Notes on a minibinder for a DUF3368 protein

The starting design is a 65-residue minibinder, modelled against a DUF3368 domain-containing protein from Gemmatimonadota. Every structure and outcome here comes from prediction rather than measurement, so real binding may differ.

Target sequence, possibly one domain of the protein: MIVISDSSSLIAVAAVGHLEVLRGLYGEVVVPHAVWTEVTARDRPGAADIRIATWIRVASVRNRALISDLPQRVGAGEGEAMVLAQELSADLLLIDERKARKTALQLGLPVTGIIGVLLEAKKAGLISAIKPILDQMEAVVAFRLKRSLYNAAVRAAGE

Starting design: QKLSKADAFYLFDYWQNLVRRGLVSPKDSFLGYYYEKLHRKYKRWIARSADDDDDDDEPFNEDDD

Predicted starting complex, target first:
Amino acid sequence: MIVISDSSSLIAVAAVGHLEVLRGLYGEVVVPHAVWTEVTARDRPGAADIRIATWIRVASVRNRALISDLPQRVGAGEGEAMVLAQELSADLLLIDERKARKTALQLGLPVTGIIGVLLEAKKAGLISAIKPILDQMEAVVAFRLKRSLYNAAVRAAGE
Amino acid sequence: QKLSKADAFYLFDYWQNLVRRGLVSPKDSFLGYYYEKLHRKYKRWIARSADDDDDDDEPFNEDDD
Repeated sequence: MIVISDSSSLIAVAAVGHLEVLRGLYGEVVVPHAVWTEVTARDRPGAADIRIATWIRVASVRNRALISDLPQRVGAGEGEAMVLAQELSADLLLIDERKARKTALQLGLPVTGIIGVLLEAKKAGLISAIKPILDQMEAVVAFRLKRSLYNAAVRAAGE
Repeated sequence: QKLSKADAFYLFDYWQNLVRRGLVSPKDSFLGYYYEKLHRKYKRWIARSADDDDDDDEPFNEDDD
């Protein structure tokens, strides 16, 4: 199973001390160089845990011209992640930013986000509840959900 | 407590990935009950430009076509 991650989801999970959830679900996560640089930057919450995670593999985009050809403007890490997902025929692309998610879906990529990760982790028994983790992400990294999405996610988890 | 279209489709991505991977049946949950309607709406939403986000904040209505 090939799972590629963008920066924001990886940062959020690491910042609240749940980085191992990704290892438990997927075994290995692949990130492009732009994402690796961003998520291991000095002063980011959780960066130390990411730096030592041997199960996070860094890979290079081979055809960088495809980044310029994307149908919408996205961040550098997001563009690299989408093209890398195409090149590796990824089974999942972990990406949370709304425009970037829609762009990836238009390319035919199988997309998930942090809520999907948490729901899957609870279903797999890796965590007992998503609600306290979502609350920590809001407090620690200002990862804010609209209240309707928060409530729907918690309901989907059976909480 | 209505979800926006974008947020409903965010949750549908999770469900769709589980169905695609053979981890759940589309009939195992309430979302699976509306699967064909949701999938059709999802495809139309994907086809719209990412810059046209006015519709993304509209309430999701499971009975609309």

The binder's first helix lies along the target. Its Tyr10 packs against Arg101, Gly113 and Ile115 and hydrogen-bonds to Asp96 and the backbone of Ile114 and Ile115, while its Tyr14 covers Gly116, Leu119 and Glu120. Binder Leu3 and Leu11 meet target Leu149 and Ala152, and binder Asp13 and Arg21 form salt bridges with target Arg101 and Glu120. The second helix and the loop after it follow the target from Lys102 to Gln106, and Asp57, in the acidic third helix, reaches target Arg98 and Lys146. Each mutant is made from, and compared with, the parent sequence, meaning the best design so far.

With Y14W+R20S, computed binding goes down. In the first helix, Trp14 still covers target Gly116 and Leu119 but no longer Glu120. Ser20 makes no lasting contact, whereas the long arginine hydrogen-bonded to the backbone of target Asp91 and rested on Pro110. Binder Tyr10 also loses its hold on Gly113 and the Ile115 backbone, so the larger ring may be shifting the helix, though either mutation could be responsible.

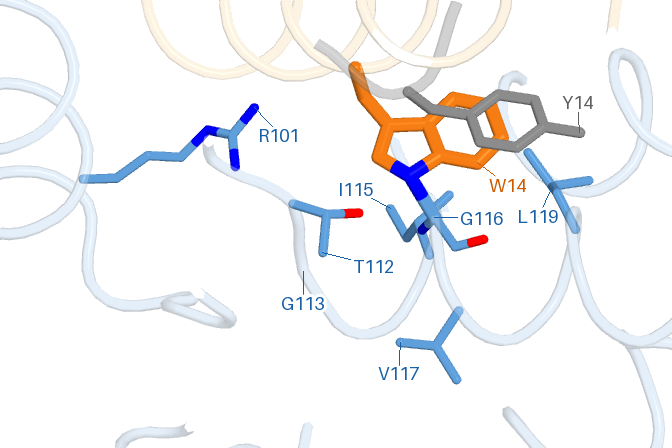
Y14W near target Gly116 and Leu119, with the old side chain in gray, the new one in orange and target residues in blue. These views use one predicted model apiece and draw its polar contacts as dashes; the text counts only contacts that most of the models share.

A50I leaves predicted affinity about the same. This loop alanine touches only target Gln72, and isoleucine reaches Lys99, Lys102, Thr103 and Gln106 as well. These are polar residues, and a hydrophobic side chain probably gains little by lying among them. The parent sequence stays.

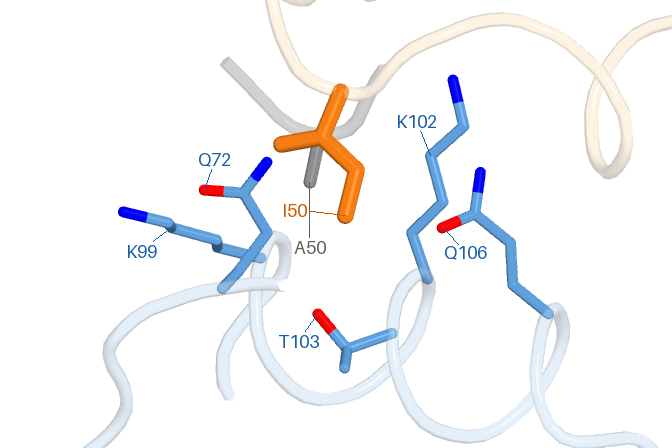
A50I beside target Gln72, Lys99, Lys102, Thr103 and Gln106.

The D53E mutant is a better predicted binder and becomes the parent sequence. The mutation lengthens a third-helix side chain while keeping its charge. Neither residue has a steady contact with the target, so direct contacts do not explain the gain. Glutamate generally suits a helix better than aspartate and may help organize this acidic stretch. In the new parent sequence, binder Asp51 pairs with target Lys99, and binder Asp56 with Lys102.

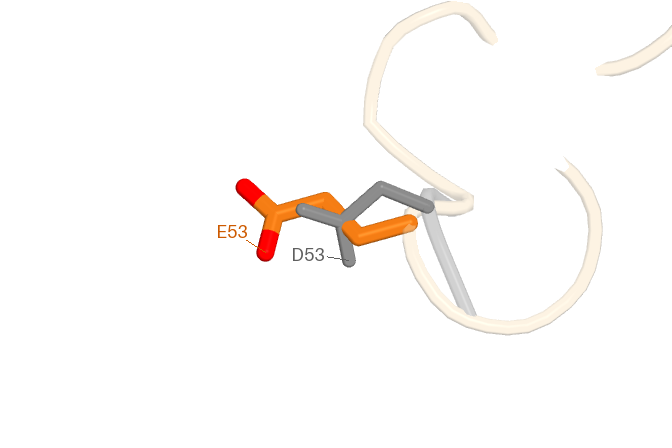
D53E, with no target residue close enough to draw.

For R20N+I46H+D51E, predicted affinity is far lower, and the model cannot place the binder with confidence. The mutations alter three separate attachments: Arg20 bonded to the target's Asp91 backbone, Ile46 in the second helix lay against Leu105 and Gln106, and loop residue Asp51 paired with Lys99. Asparagine has less reach than arginine and histidine is more polar than isoleucine, but without a reliable pose the loss cannot be traced to any one change.

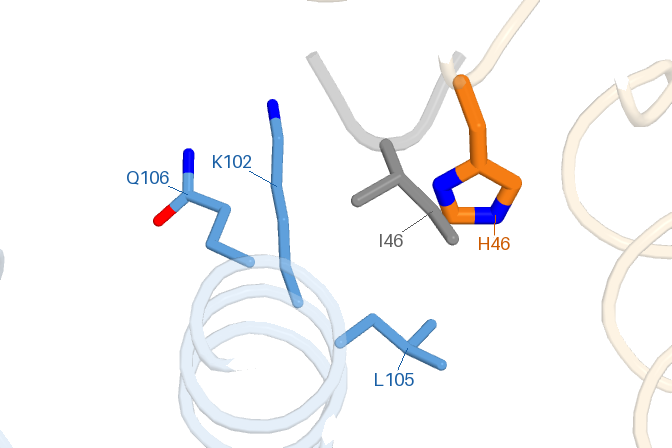
I46H near target Lys102, Leu105 and Gln106.

S49E+D57T sends computed binding sharply down. The backbone of loop residue Ser49 hydrogen-bonded to target Lys102, which Glu49 only grazes, and the neighbouring Ala50 and Asp51 lose contacts too. Neutral Thr57 cannot replace the salt bridges from aspartate to target Arg98 and Lys146. Binder Asp56 picks up contacts with both, apparently without making up for the loss. The acid added in the loop is evidently no substitute for the arrangement it replaces.

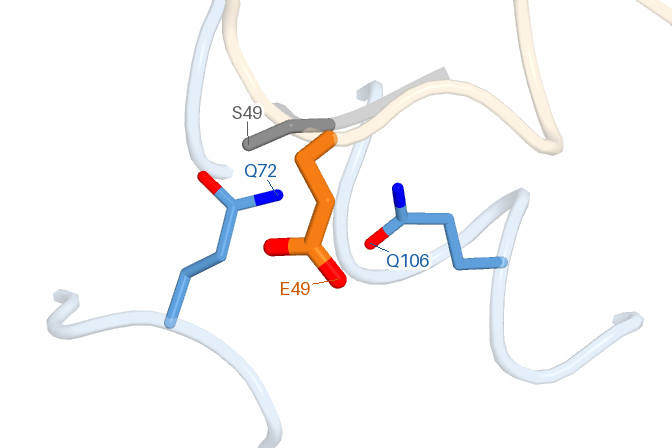
S49E near target Gln72 and Gln106.

Y14W+R20F makes a much poorer predicted binder, with no trustworthy pose. Tryptophan again puts a larger ring where tyrosine lay over target Gly116, Leu119 and Glu120, and the phenylalanine side chain cannot donate a hydrogen bond to the Asp91 backbone as arginine did. Both Trp14 mutants also lack Arg20, so the two effects remain entangled.

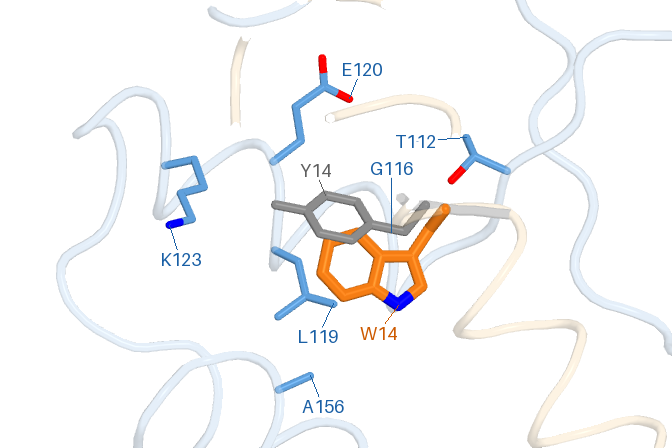
Y14W with target Gly116, Leu119, Glu120 and Lys123 among the surrounding residues.

Predicted affinity is much lower for Y42M+D57F. Tyr42, in the second helix, rested on target Leu105, but the flexible methionine finds no stable contact. Phe57 gives up the salt bridges to Arg98 and Lys146 and gains nothing in return. Binder Trp45 also comes away from Leu105, and Arg48 from Gln106, suggesting that this whole side of the interface loosens.

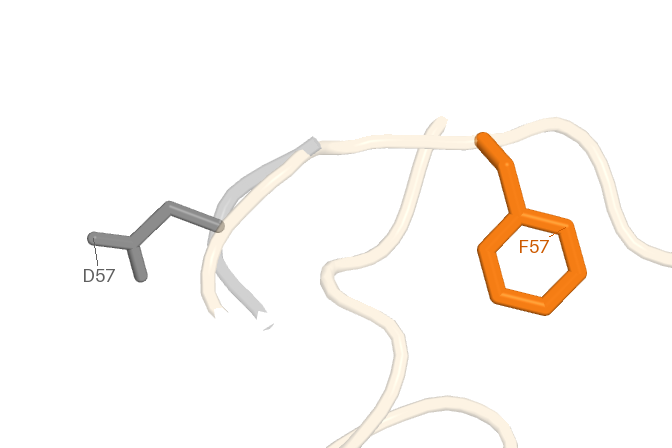
D57F, with the old binder laid onto the new pose and no target residue close enough to draw.

With Q1E+S4T+R48L, computed binding falls a long way. Binder positions 1 and 4, in the N-terminal loop, only brush the target before and after. Leu48 keeps the hydrogen bonds to target Lys102 and Gln106, since these come from its backbone. The contacts therefore leave the drop unexplained. Replacing a charged loop residue with a hydrophobic one might affect the binder's own structure, but that is a guess.

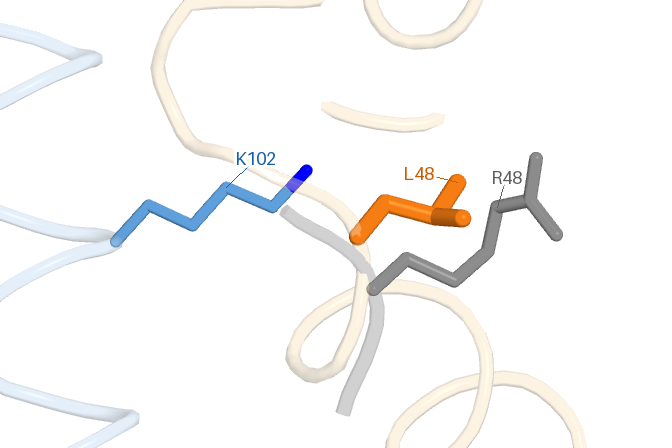
R48L beside target Lys102.

The R20E+S49A+D56P mutant is a far poorer predicted binder. Glu20 reverses the charge and cannot donate the hydrogen bond to the target's Asp91 backbone, while Ala49 loses its backbone bond to Lys102. Pro56 removes both a salt bridge to Lys102 and a backbone bond to Arg98. Proline has no amide hydrogen and tends to disrupt helices, so it may also distort the third helix. All three mutations cost polar contacts, and any could contribute.

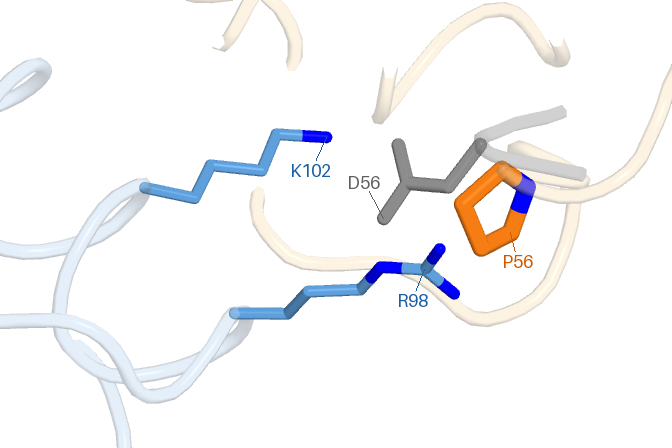
D56P near target Arg98 and Lys102.

A6N+L11V+I46A lowers predicted affinity greatly. In the first helix, Asn6 gains packing against target Arg98 and a hydrogen bond to Arg101, but the shorter Val11 keeps only Ala152 and loses Leu149. Ala46 still touches Leu105 but lets go of Gln106. Trimming two hydrophobic side chains plausibly costs more than the new polar contact provides.

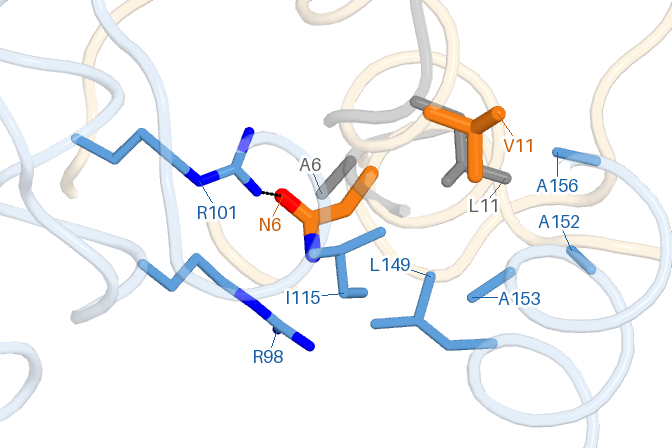
L11V and A6N near target Arg98, Arg101, Leu149 and Ala152.

Computed binding goes far down with Y10H+Y14N. His10 still packs against target Arg101 and Ile115 and also touches Leu149, but it makes none of the tyrosine's hydrogen bonds. Asn14 forms new ones to Thr112 and the backbone of Gly113 and Gly116, while leaving Leu119 and Glu120. Those new bonds do not seem to repay the loss of the two tyrosines.

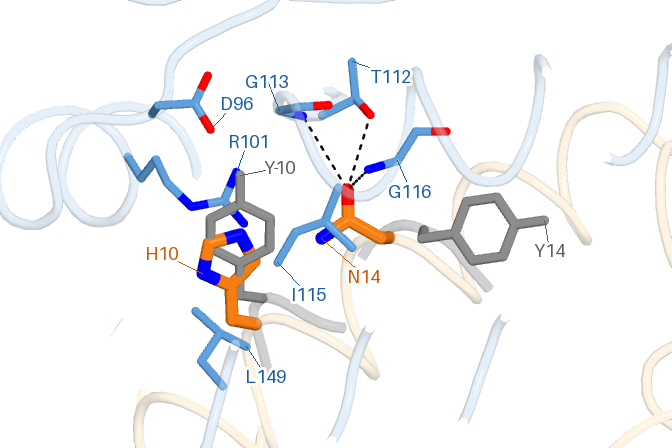
Y10H and Y14N near target Asp96, Arg101, Thr112, Gly113, Ile115 and Gly116.

Y10E alone gives a much poorer predicted binder. Glutamate stays against target Arg101 but loses the packing on Gly113 and Ile115 and the hydrogen bonds, and it brings a negative charge close to Asp96. As a single mutation, it shows directly that this position matters. Taken with the histidine mutant, it suggests that the site needs a ring long enough to deliver a neutral hydroxyl to Asp96 and the nearby backbone.

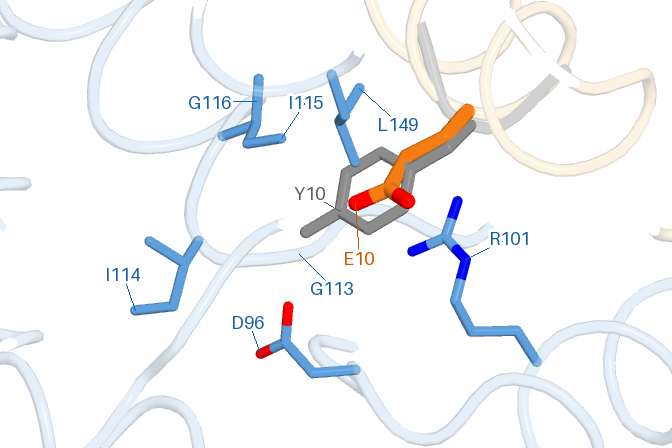
Y10E among target Asp96, Arg101, Gly113, Ile114 and Ile115.

For Y34S+S49P, predicted affinity is higher, and both mutations are carried forward. Loop position 34 has no steady target contact as either residue. Pro49 keeps the backbone hydrogen bond to target Lys102 that glutamate and alanine lost in their mutants, perhaps because its ring holds the loop in a suitable shape. Elsewhere, binder Phe30 and Leu31 arrive on target Ala156 and Ala152, and Asp13 touches Val111, although some contacts lapse, including the Asp51 salt bridge. Which mutation drives the gain is unresolved.

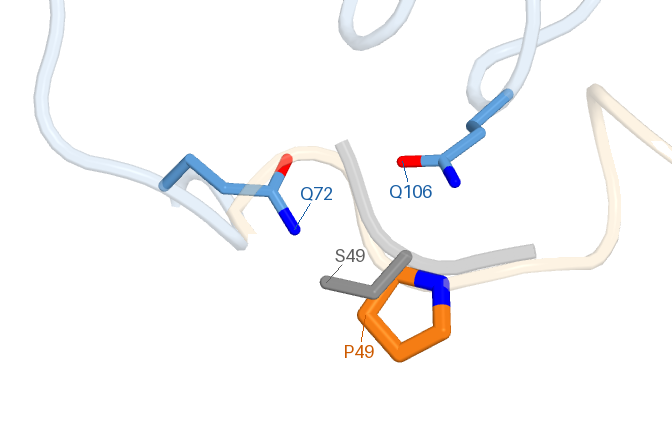
S49P near target Gln72 and Gln106.

D7E+A8M+E62P raises computed binding and becomes the parent sequence. In the first helix, Glu7 keeps the aspartate's packing on target Leu149 and, being longer, adds a hydrogen bond to Ser148. Neighbouring Met8 and the tail residue Pro62 make no lasting target contact, like the residues they replace. Binder Leu11 now meets Ala152 and Ala153, and Asn17 regains Leu92, while Asp57 loses Lys146. A better-seated first helix is a reasonable explanation, though Glu7 is not tested alone.

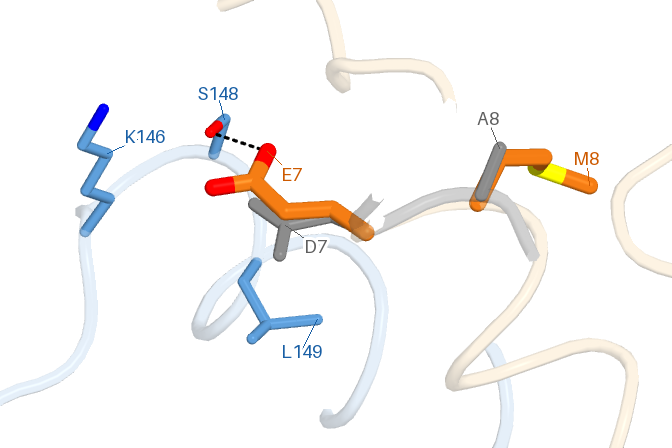
D7E and A8M with target Lys146, Ser148 and Leu149.

D64E makes no appreciable difference to predicted affinity, and the parent sequence is kept. The position lies in the C-terminal tail, where neither acid holds on to the target. The same substitution helped at position 53, so its value seems to depend on the setting.

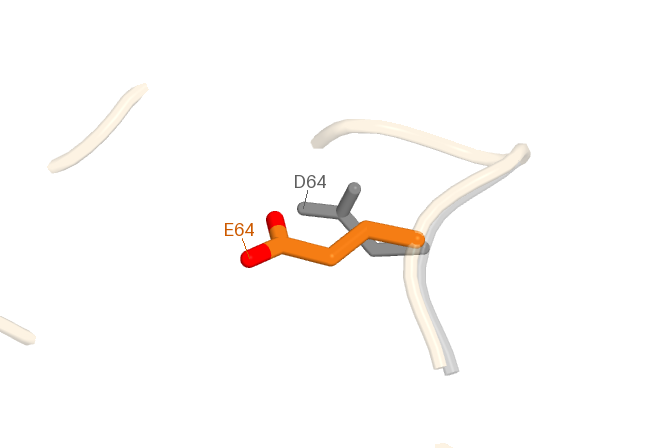
D64E, with no target residue near enough to be shown.

The Y14R+Y42L+A50Y mutant is a poorer predicted binder. Arg14 preserves the tyrosine's packing partners and adds a salt bridge to target Glu120, but it also sits near the like charge of Lys123. Leu42 scarcely reaches Leu105, and binder Leu11 slips off Ala152 and Ala153. Tyr50 spreads onto Arg98 and Lys99 and gains a backbone bond to Gln72. As with Ile50, broader contact from this loop comes without an overall gain, though the other mutations could mask one here.

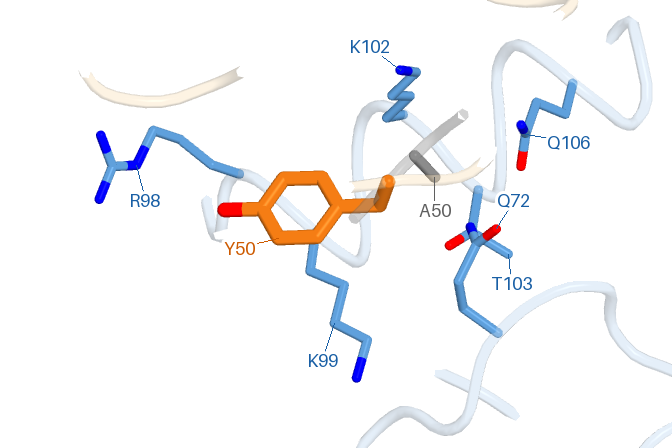
A50Y among target Gln72, Arg98, Lys99 and Lys102.

The best design overall carries D7E+A8M+Y34S+S49P+D53E+E62P. It is a far better predicted binder than the starting design, and its interface is modelled with confidence.

Final design: QKLSKAEMFYLFDYWQNLVRRGLVSPKDSFLGYSYEKLHRKYKRWIARPADDEDDDDEPFNPDDD

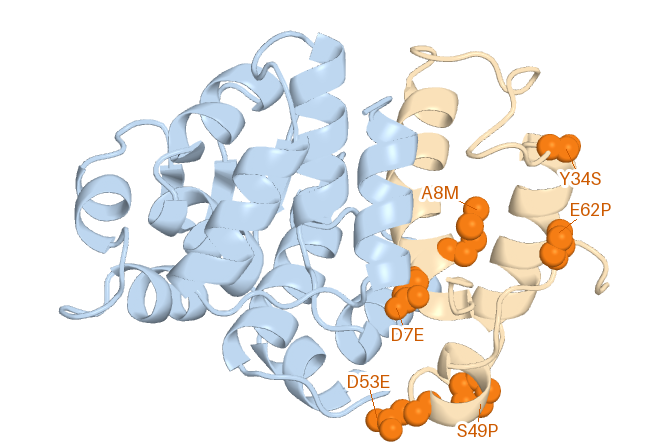
The final complex, with the target in pale blue, the binder in pale orange and the side chains that differ from the start as orange spheres.

The predictions favor a binder built around Tyr10, whose ring packs against target Arg101 and Ile115 and whose hydroxyl can bond to Asp96 and the adjacent backbone. An acid at this position is the clearest thing to avoid. The other preferences rest on combined mutations and are less certain. They point to tyrosine at 14 over the target's Gly116 and Leu119, leucine at 11 against Leu149 and Ala152, arginine at 20 to reach the Asp91 backbone, and glutamate at 7 to reach Ser148.

On the other side of the interface, the predictions favor keeping Tyr42 and Ile46 against target Leu105, a loop with Arg48 and Pro49 that presents its backbone to Lys102 and Gln106, and acids at 56 and 57 facing Arg98 and Lys102. Glutamate is preferred to aspartate at 53 despite having no steady target contact. Shortening the hydrophobic side chains or removing the acids at 56 and 57 accompanies lower predicted affinity, and extra bulk at 50 shows no benefit.